User: My target is a T9SS C-terminal target domain-containing protein from Chitinophaga, possibly just one domain of it, and my binder is an antibody Fv.

Target: MYCWSLLFFIHINVTDMQQLPANKGRVRIQVPSLAFEQGTVQCTIYDAQQMPVRMIPLEAGHVRGVYTLQLASLPSGEYTVQVKGQQLAVKLEH

Starting design: VH: QVQLQQSGAELMNPGASVKISCKSTGYTFRRYLMEWVKQRPGHGLEWMGEINTYAGKTNHNEKFKGKAIFTADASSNTAYMELSSLTSEDSAVYYCARYTDFYGIIDRYWGQGTLVTVSA VL: DVLMTQTPLSLPVSLGDQASISCRSSQTLGYDNTNTPLEWYLQKPGQSPKLLIYKVSNRESGVPDRVSGSGSGTDFTLKISRVEAEDLGVYYCFQSVAESLTFGGGTKLEIK

Here is the predicted structure of the unmutated complex.
């Protein structure tokens, strides 16, 4: 049911994540809900073609859910960050 | 219904320490942050810091590092703030506020405030 | 860290007036208003603060439609379209970007 997955994706695309300012080659995100989770949560980075290019474990329980993603090896451009079914469009600049 | 009950007013001598409690009651299973806010008479609200009550991690306003210590007892749903080396500048109402964010759904509840008066 | 400048400090009104309160941050609070962590509180005399608006424009449950929030980047506004007696008190904006959390200085909404 790939059609319903896209519709669910649009329907679920309400998120609490945002990109924060960061030094070049880094992407900082805030995921406030992760303050209330336990253990390790997978963060997946998709390129503009929606191909996964990184998988980053995030330790949950950070008080304000702030994470610095080290993406210096990826070209500048737009990416999608996915955490626990939430997605955020981010810009990576060098 | 969630309620936050803070400990009662305190009259303190300069140089002493005081520990304020904030108990969360009512039905809930969600983990939360407990935040602490200072309000001096005739002044605005000043955010002091917070504690994740299950993980024990804290985040301080730099101004209050060394002044305030945050602790929590998850089994009793009670958070504490200890103020040390009290001066007249510490005379204020102190609020606790319970915060949770469940994927964009925000709950925030405030305690009734605890008046701390440091004698001159 | 992030400074929040709130204006005016005092806003005298007549009942039924429109009130407008400004909050300006020293740096952008976000690139997308959907999740910009900007809140508005009302503190009535002798009471704890009460959340009115979260994420710039979302009304907390029980907050009347006449209370609205707007803005983006560094400039945010709370509006009350028809002031009622229950709206009187001190309004605070609050931001929680990353680990730097700050209140604005407050705006006292009072009768002329």
């Amino acid at each position: 049911m790939y059609c319903w997955s896209l519709l669910f994706f649009i329907h679920i695309n309400v998120t609490d994540m945002q990109q924060l300012p960061a030094n070049k080659g880094r992407v900082r995100i805030q995921v406030p809900s992760l303050a209330f989770e336990q253990g390790t949560v997978q963060c997946t980075i998709y390129d503009a073609q929606q191909m996964p290019v990184r998988m980053i474990p995030l330790e949950a329980g950070h008080v304000r859910g702030v994470y610095t993603l080290q993406l210096a090896s990826l070209p500048s451009g737009e990416y999608t960050v996915q955490v626990k079914g939430q997605q955020l469009a981010v810009k990576l600049e060098h | 219904q969630v309620q936050l009950q803070q400990s009662g007013a305190e009259l303190m001598n300069p140089g002493a320490s005081v520990k304020i409690s904030c108990k969360s009651t009512g039905y809930t299973f969600r983990r939360y942050l407990m935040e602490w806010v200072k309000q001096r008479p005739g002044h605005g609200l000043e955010w002091m810091g917070e504690i994740n009550t299950y993980a024990g991690k804290t985040n301080h306003n730099e101004k209050f590092k060394g002044k305030a210590i945050f602790t929590a007892d998850a089994s009793s749903n009670t958070a504490y703030m200890e103020l040390s080396s009290l001066t007249s500048e510490d005379s204020a109402v102190y609020y606790c506020a319970r915060y949770t964010d469940f994927y964009g759904i925000i709950d925030r509840y405030w305690g009734q405030g605890t008046l701390v008066t440091v004698s001159a | 860290d992030v400074l929040m400048t709130q204006t005016p400090l005092s806003l005298p009104v007549s009942l039924g007036d429109q009130a407008s309160i400004s909050c300006r941050s020293s740096q952008t609070l976000g690139y997308d208003n959907t999740n910009t962590p900007l809140e508005w509180y009302l503190q009535k005399p002798g009471q704890s603060p009460k959340l009115l608006i979260y994420k710039v424009s979302n009304r907390e449950s029980g907050v009347p439609d006449r209370v609205s929030g707007s803005g983006s980047g560094t400039d945010f506004t709370l509006k009350i379209s028809r002031v009622e007696a229950e709206d009187l008190g001190v309004y605070y904006c609050f931001q929680s970007v990353a680990e730097s959390l700050t209140f604005g200085g407050g705006t006292k909404l009072e009768i002329k």

How does it sit?

Reply: Nothing here is measured in a lab: the structures are computed, and each effect is judged from a prediction. Numbering is sequential along each chain; H: and L: mark the binder's heavy and light chains, and unprefixed residues are the target's.

H:Glu35 and H:Glu50 form salt bridges with Arg64, which also lies against H:Tyr99 and L:Leu101. H:Leu33 and CDR-H3 cover Phe36, H:Lys57 pairs with Glu59, and CDR-L1 runs along the stretch from Thr15 to Pro21. This is the working design until a mutant improves on it.

User: H:Tyr103, in CDR-H3, rests on Ser33 and Gln86 and hydrogen-bonds to Glu37. Is complex formation favoured or disfavoured by H:Y103I?

Reply: Disfavoured, the model predicts, and it finds no reliable placement for the mutant. Isoleucine has neither the hydroxyl nor the flat ring, which probably suit this polar patch. The tyrosine stays.

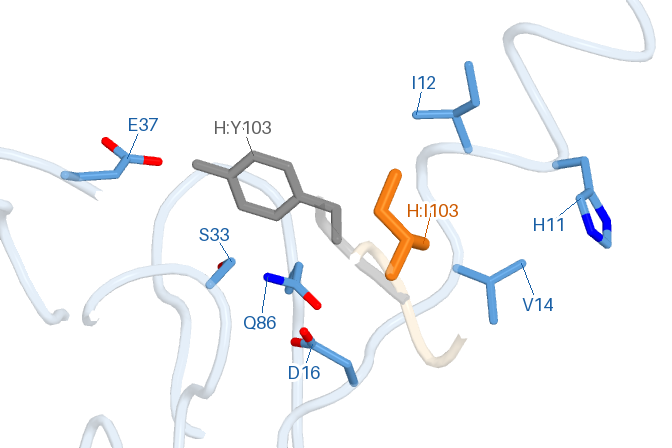
H:Y103I near Ser33, Glu37 and Gln86, with the old side chain gray, the new one orange and target residues blue. The close-ups each come from a single predicted structure, whose polar contacts are dashed; only those that persist from model to model count as bonds in the text.

User: L:Thr34, in CDR-L1, has no consistent contact with the target. Is L:T34L a gain or a loss for binding?

Reply: Seemingly neither; the prediction is a wash. Leucine makes no lasting contact either, which may be why it is tolerated. Elsewhere, L:Glu99 meets Arg64 and H:Thr100 leaves Phe36. The working design is unchanged.

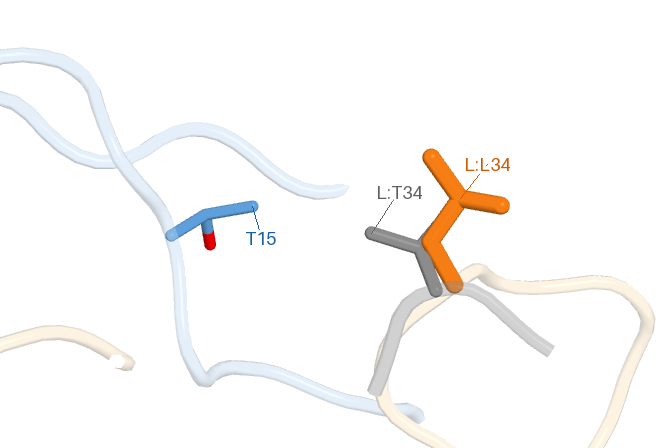
L:T34L, shown with Thr15.

User: L:Val97, in CDR-L3, only grazes Leu20 and Gln30. Should I prioritize L:V97A when choosing which binders to make?

Reply: Yes, prioritize it; predicted binding rises. The pose shifts, and the alanine's backbone hydrogen-bonds to Arg28. H:Ala55 reaches Gly61, H:Lys57 meets His62, and L:Asn35 makes a backbone hydrogen bond to Gln18. In exchange, H:Arg31 leaves Gln38, and H:Tyr99 and H:Thr100 come off Phe36. The smaller side chain may let the Fv settle more comfortably. L:V97A joins the working design.

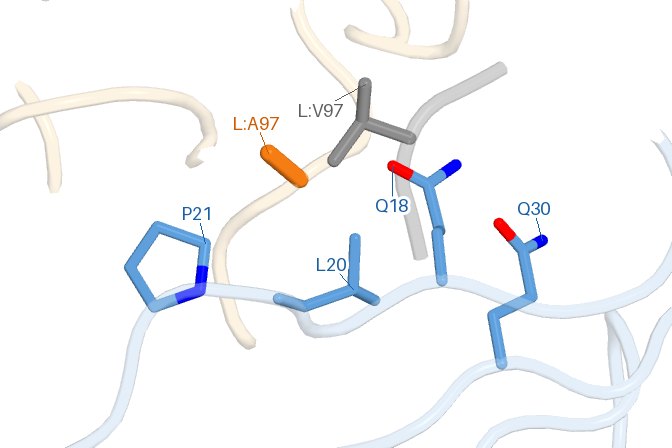
L:V97A among Gln18, Leu20, Pro21 and Gln30.

User: H:Tyr99, in CDR-H3, lies against Arg64. Does H:Y99W impair binding?

Reply: Yes, predicted binding is severely impaired. Tryptophan still touches Arg64, but the pose moves. H:Asn52 loses its hydrogen bond to the Gly61 backbone, and L:Glu99 loses both its salt bridge with Arg26 and its contact with Arg28. The larger ring probably cannot fit without displacing the binder, so tyrosine remains.

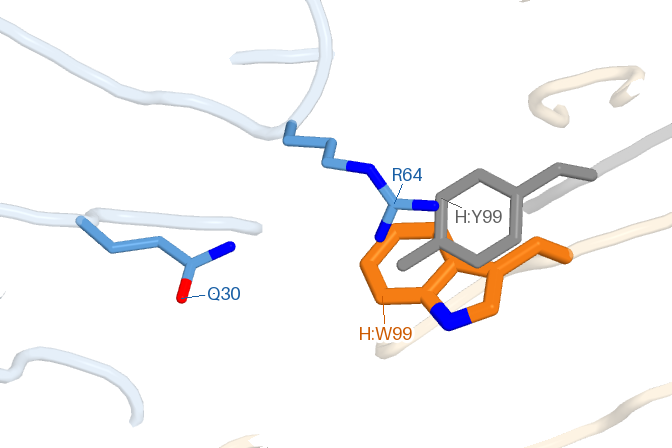
H:Y99W beside Gln30 and Arg64.

User: L:Leu101, in CDR-L3, also contacts Arg64. Does L:L101F favour or disfavour the complex?

Reply: Neither; predicted formation is unaffected. Phenylalanine keeps the contact, and L:Ser96 gains a hydrogen bond to Arg64 without evident benefit. Either hydrophobic side chain seems able to flank the arginine. The substitution is not carried forward.

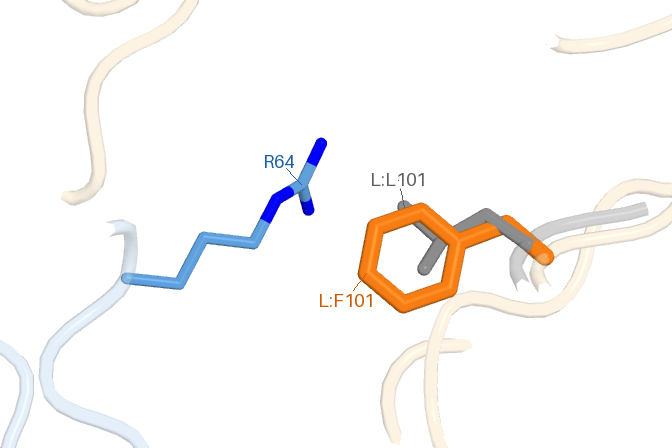
L:L101F next to Arg64.

User: Back at L:Thr34, which still has no regular partner on the target, is L:T34G a gain or a loss?

Reply: A large predicted loss. Glycine makes no regular contact either, so the contacts do not explain it. Since threonine and leucine are both accepted, one possibility is that removing the side chain leaves CDR-L1 too flexible. Threonine is retained.

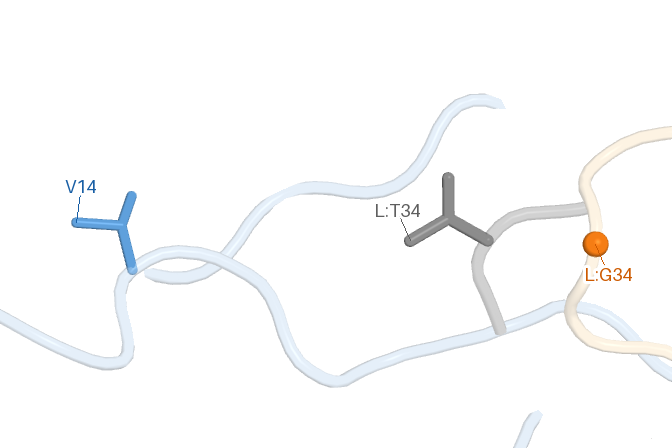
L:T34G, shown with Val14.

User: H:Glu50, in CDR-H2, sits against Val63 and Arg64 and makes a salt bridge with the arginine. Should H:E50K be a priority?

Reply: No, deprioritize it; predicted binding falls steeply, and the model cannot place the mutant with confidence. Lysine puts a positive charge where Arg64 had a negative partner, likely turning attraction into repulsion. The glutamate stays.

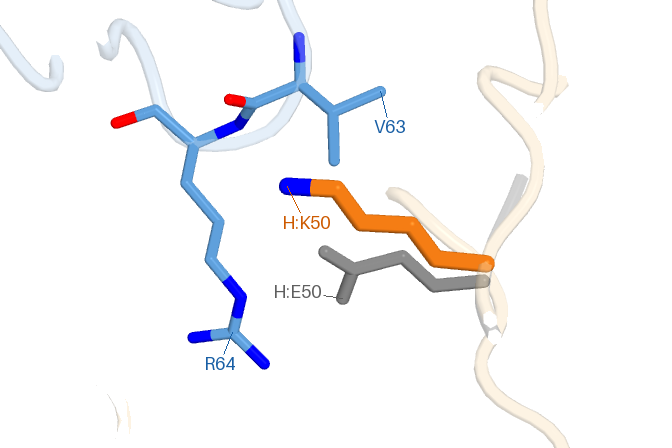
H:E50K laid onto the earlier design's pose, by Val63 and Arg64.

User: H:Leu33, in CDR-H1, contacts Phe36, Val63 and Arg64. Does H:L33E impair binding?

Reply: No; binding is predicted to be left intact. Glutamate touches the same residues and adds a hydrogen bond to the Arg64 backbone. That bond may offset the cost of partly burying a charge, and a hydrophobic side chain appears unnecessary here. With no gain, the working design stands.

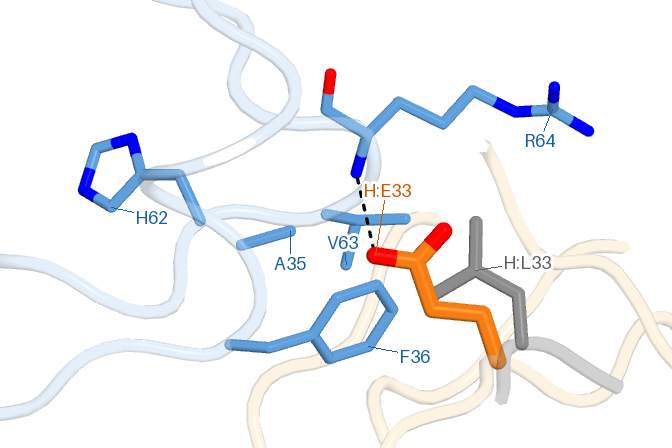
H:L33E among Phe36, Val63 and Arg64.

User: L:Leu29, in CDR-L1, just brushes Pro21. Is complex formation favoured by L:L29F?

Reply: It is strongly disfavoured in the prediction. Phenylalanine gets no better hold on Pro21, and the pose changes. H:Tyr103 picks up Asp16, but L:Tyr31 leaves Gln19, and the backbone hydrogen bonds from L:Asn35 to Gln18 and from L:Ala97 to Arg28 disappear. Leucine may support the loop's shape in a way the bulkier ring cannot, and it is kept.

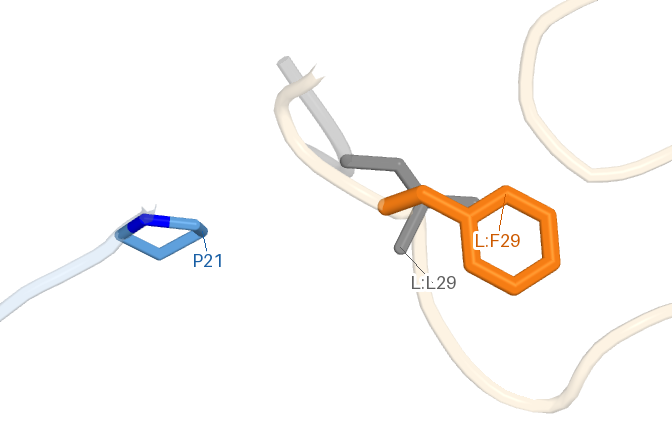
L:L29F near Pro21.

User: Returning to H:Leu33, against Phe36, Val63 and Arg64, would H:L33T count as a gain or a loss?

Reply: A gain, according to the model. Threonine only skims those residues, so added contact is not the explanation. Leucine and glutamate both reach further and fare alike, which suggests that a shorter side chain relieves crowding. The working design now carries H:L33T+L:V97A.

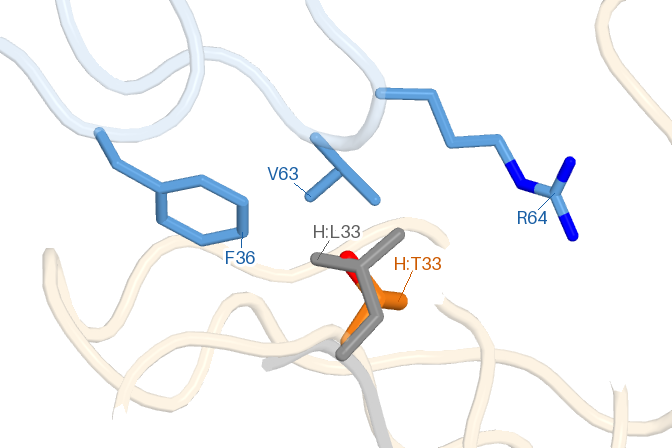
H:L33T with Phe36, Val63 and Arg64.

User: On this background L:Leu101 still lies against Arg64. Should I prioritize L:L101F now?

Reply: There is no particular reason to; predicted binding is unchanged. The ring again takes over leucine's contact with Arg64, apparently adding nothing useful. Leucine stays.

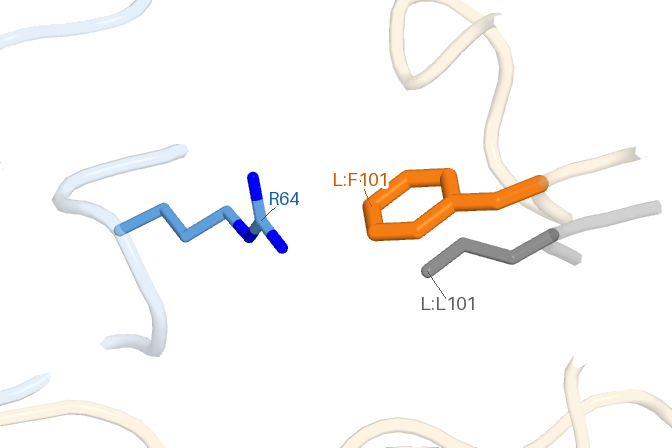
L:L101F on the H:L33T background, beside Arg64.

User: H:Thr58, in CDR-H2, makes only glancing contact with Val63. Does H:T58Y impair binding?

Reply: No, it leaves modelled binding about where it is. Tyrosine is just as marginal to Val63, so its extra bulk probably points away from the interface. It is not adopted.

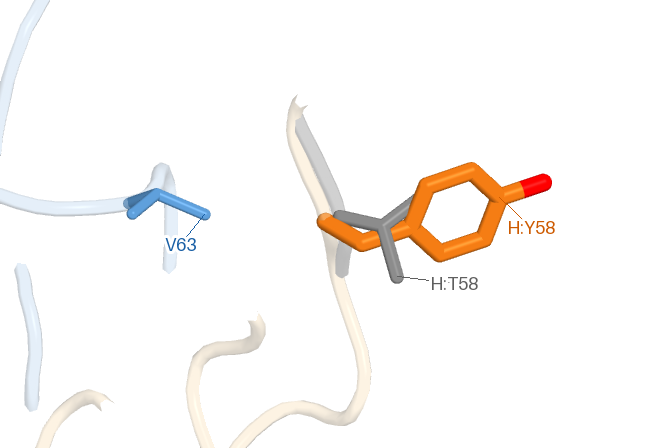
H:T58Y near Val63, with the old binder laid onto the new pose.

User: H:Tyr32, in CDR-H1, lightly touches Phe36. Is the complex favoured or disfavoured by H:Y32K?

Reply: Heavily disfavoured, the model indicates, with no dependable pose emerging. So slight a contact hardly accounts for that. The ring may brace the heavy-chain loops facing Phe36, something a flexible, charged lysine would do poorly. Tyrosine remains.

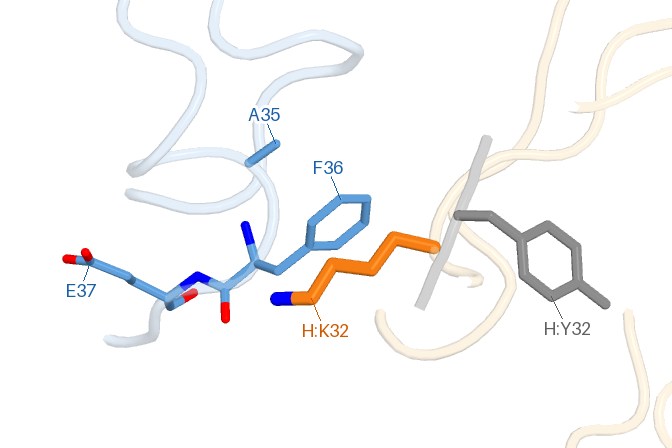
H:Y32K laid onto the earlier design's pose, near Ala35, Phe36 and Glu37.

User: H:Tyr99 still rests on Arg64. Is H:Y99D a gain or a loss?

Reply: Seemingly a loss for predicted binding. Aspartate scarcely reaches Arg64 and forms no salt bridge. H:Tyr54 gains contact with Glu37 and L:Tyr31 with Pro21, while H:Arg31 loses Phe36. Taken with the tryptophan mutant, this suggests that fit matters most: aspartate is too short, tryptophan too bulky. The working design keeps its tyrosine.

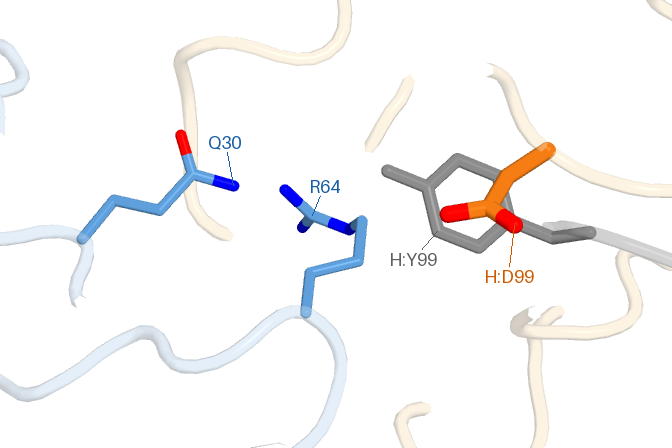
H:Y99D with Gln30 and Arg64.

User: L:Tyr31, in CDR-L1, lies across Gln19 and Leu20. Is L:Y31R worth prioritizing?

Reply: No, deprioritize it; binding is expected to fall. Arginine gives up those contacts and only brushes Lys91 and Glu93. A long, charged chain is probably a poor replacement for a flat ring on this stretch of loop. It is not carried forward.

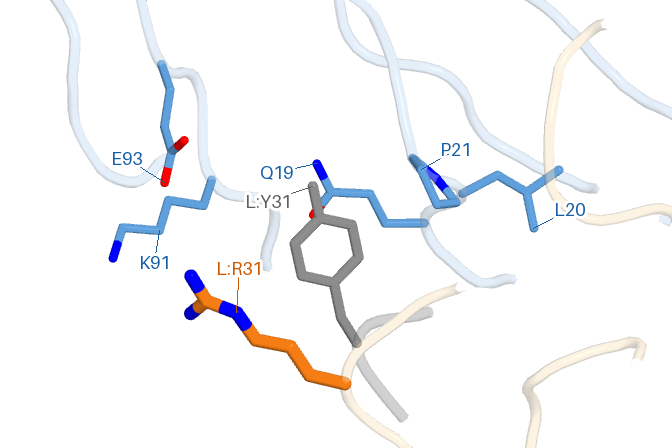
L:Y31R, shown with Gln19, Leu20, Lys91 and Glu93.

User: At the same L:Tyr31, over Gln19 and Leu20, does L:Y31T impair binding?

Reply: Yes, computed binding is impaired. Threonine holds no stable contact with the target. It offers a hydroxyl but lacks the reach and breadth of the ring, which, as with arginine, seems to be what is missed. Tyrosine stays.

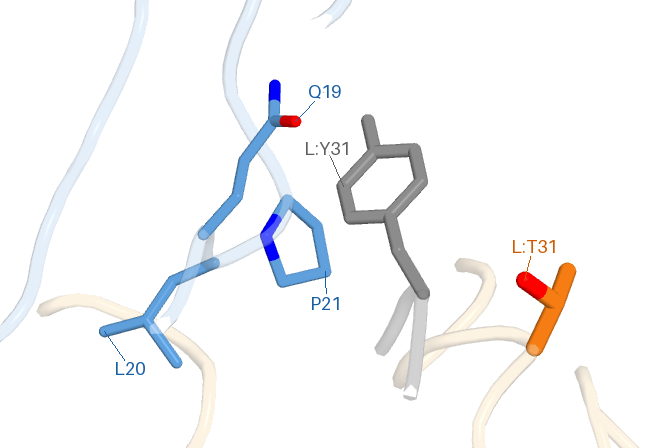
L:Y31T near Gln19, Leu20 and Pro21.

User: L:Ala97 sits against Pro21, with its backbone hydrogen-bonded to Arg28. Is complex formation favoured or disfavoured by L:A97V?

Reply: Greatly disfavoured in the prediction. Valine keeps both interactions, so the contacts do not explain the drop, and the hydrogen bond alone cannot be alanine's advantage. Alanine does better with either leucine or threonine at H:33, perhaps because valine's branching strains a tight fit. Alanine is retained.

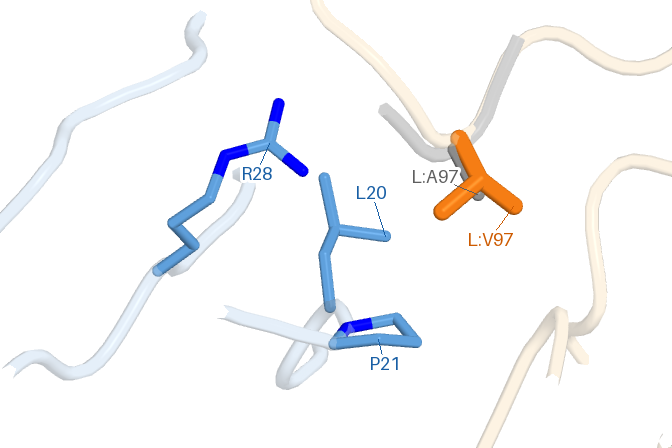
L:A97V among Leu20, Pro21 and Arg28.

User: Which design is best overall, and what does this target want from a binder?

Reply: The best is H:L33T+L:V97A, predicted to bind far better than the start, though confidence in its modelled interface is only moderate.

Final design: VH: QVQLQQSGAELMNPGASVKISCKSTGYTFRRYTMEWVKQRPGHGLEWMGEINTYAGKTNHNEKFKGKAIFTADASSNTAYMELSSLTSEDSAVYYCARYTDFYGIIDRYWGQGTLVTVSA VL: DVLMTQTPLSLPVSLGDQASISCRSSQTLGYDNTNTPLEWYLQKPGQSPKLLIYKVSNRESGVPDRVSGSGSGTDFTLKISRVEAEDLGVYYCFQSAAESLTFGGGTKLEIK

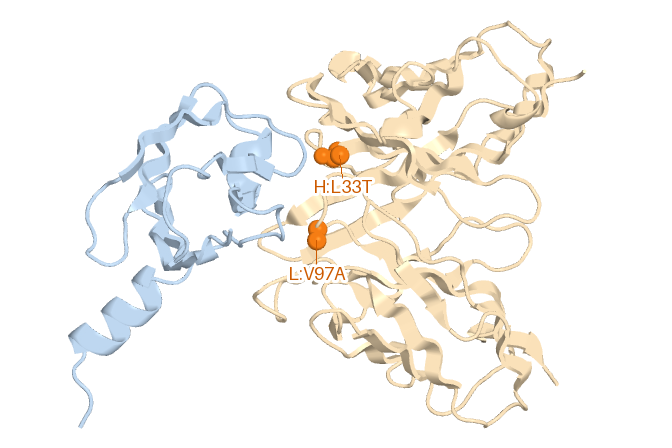
The whole final complex, with the target pale blue, the binder pale orange and the side chains that differ from the start as orange spheres.

The predictions favour an acidic, close-fitting pocket for Arg64, with salt bridges from H:Glu35 and H:Glu50, tyrosine at H:99, and leucine or phenylalanine at L:101. Around it, H:Arg31, H:Asn52 and H:Tyr54 meet Phe36, and H:Lys57 pairs with Glu59, although no mutant tests those positions. On the light chain, the predictions favour tyrosine at L:31 over Gln19 and Leu20.

They also favour small side chains at the two spots that appear crowded: threonine at H:33, facing Phe36, Val63 and Arg64, and alanine at L:97, by Pro21 and Arg28. Added bulk at H:58 or L:34 is tolerated but brings no predicted benefit.

They weigh against a positive charge at H:50, tryptophan or aspartate at H:99, and trading H:Tyr103 for isoleucine. They also argue for caution with H:Tyr32, L:Leu29 and L:Thr34, which touch the target little or not at all but may hold the binding loops in shape.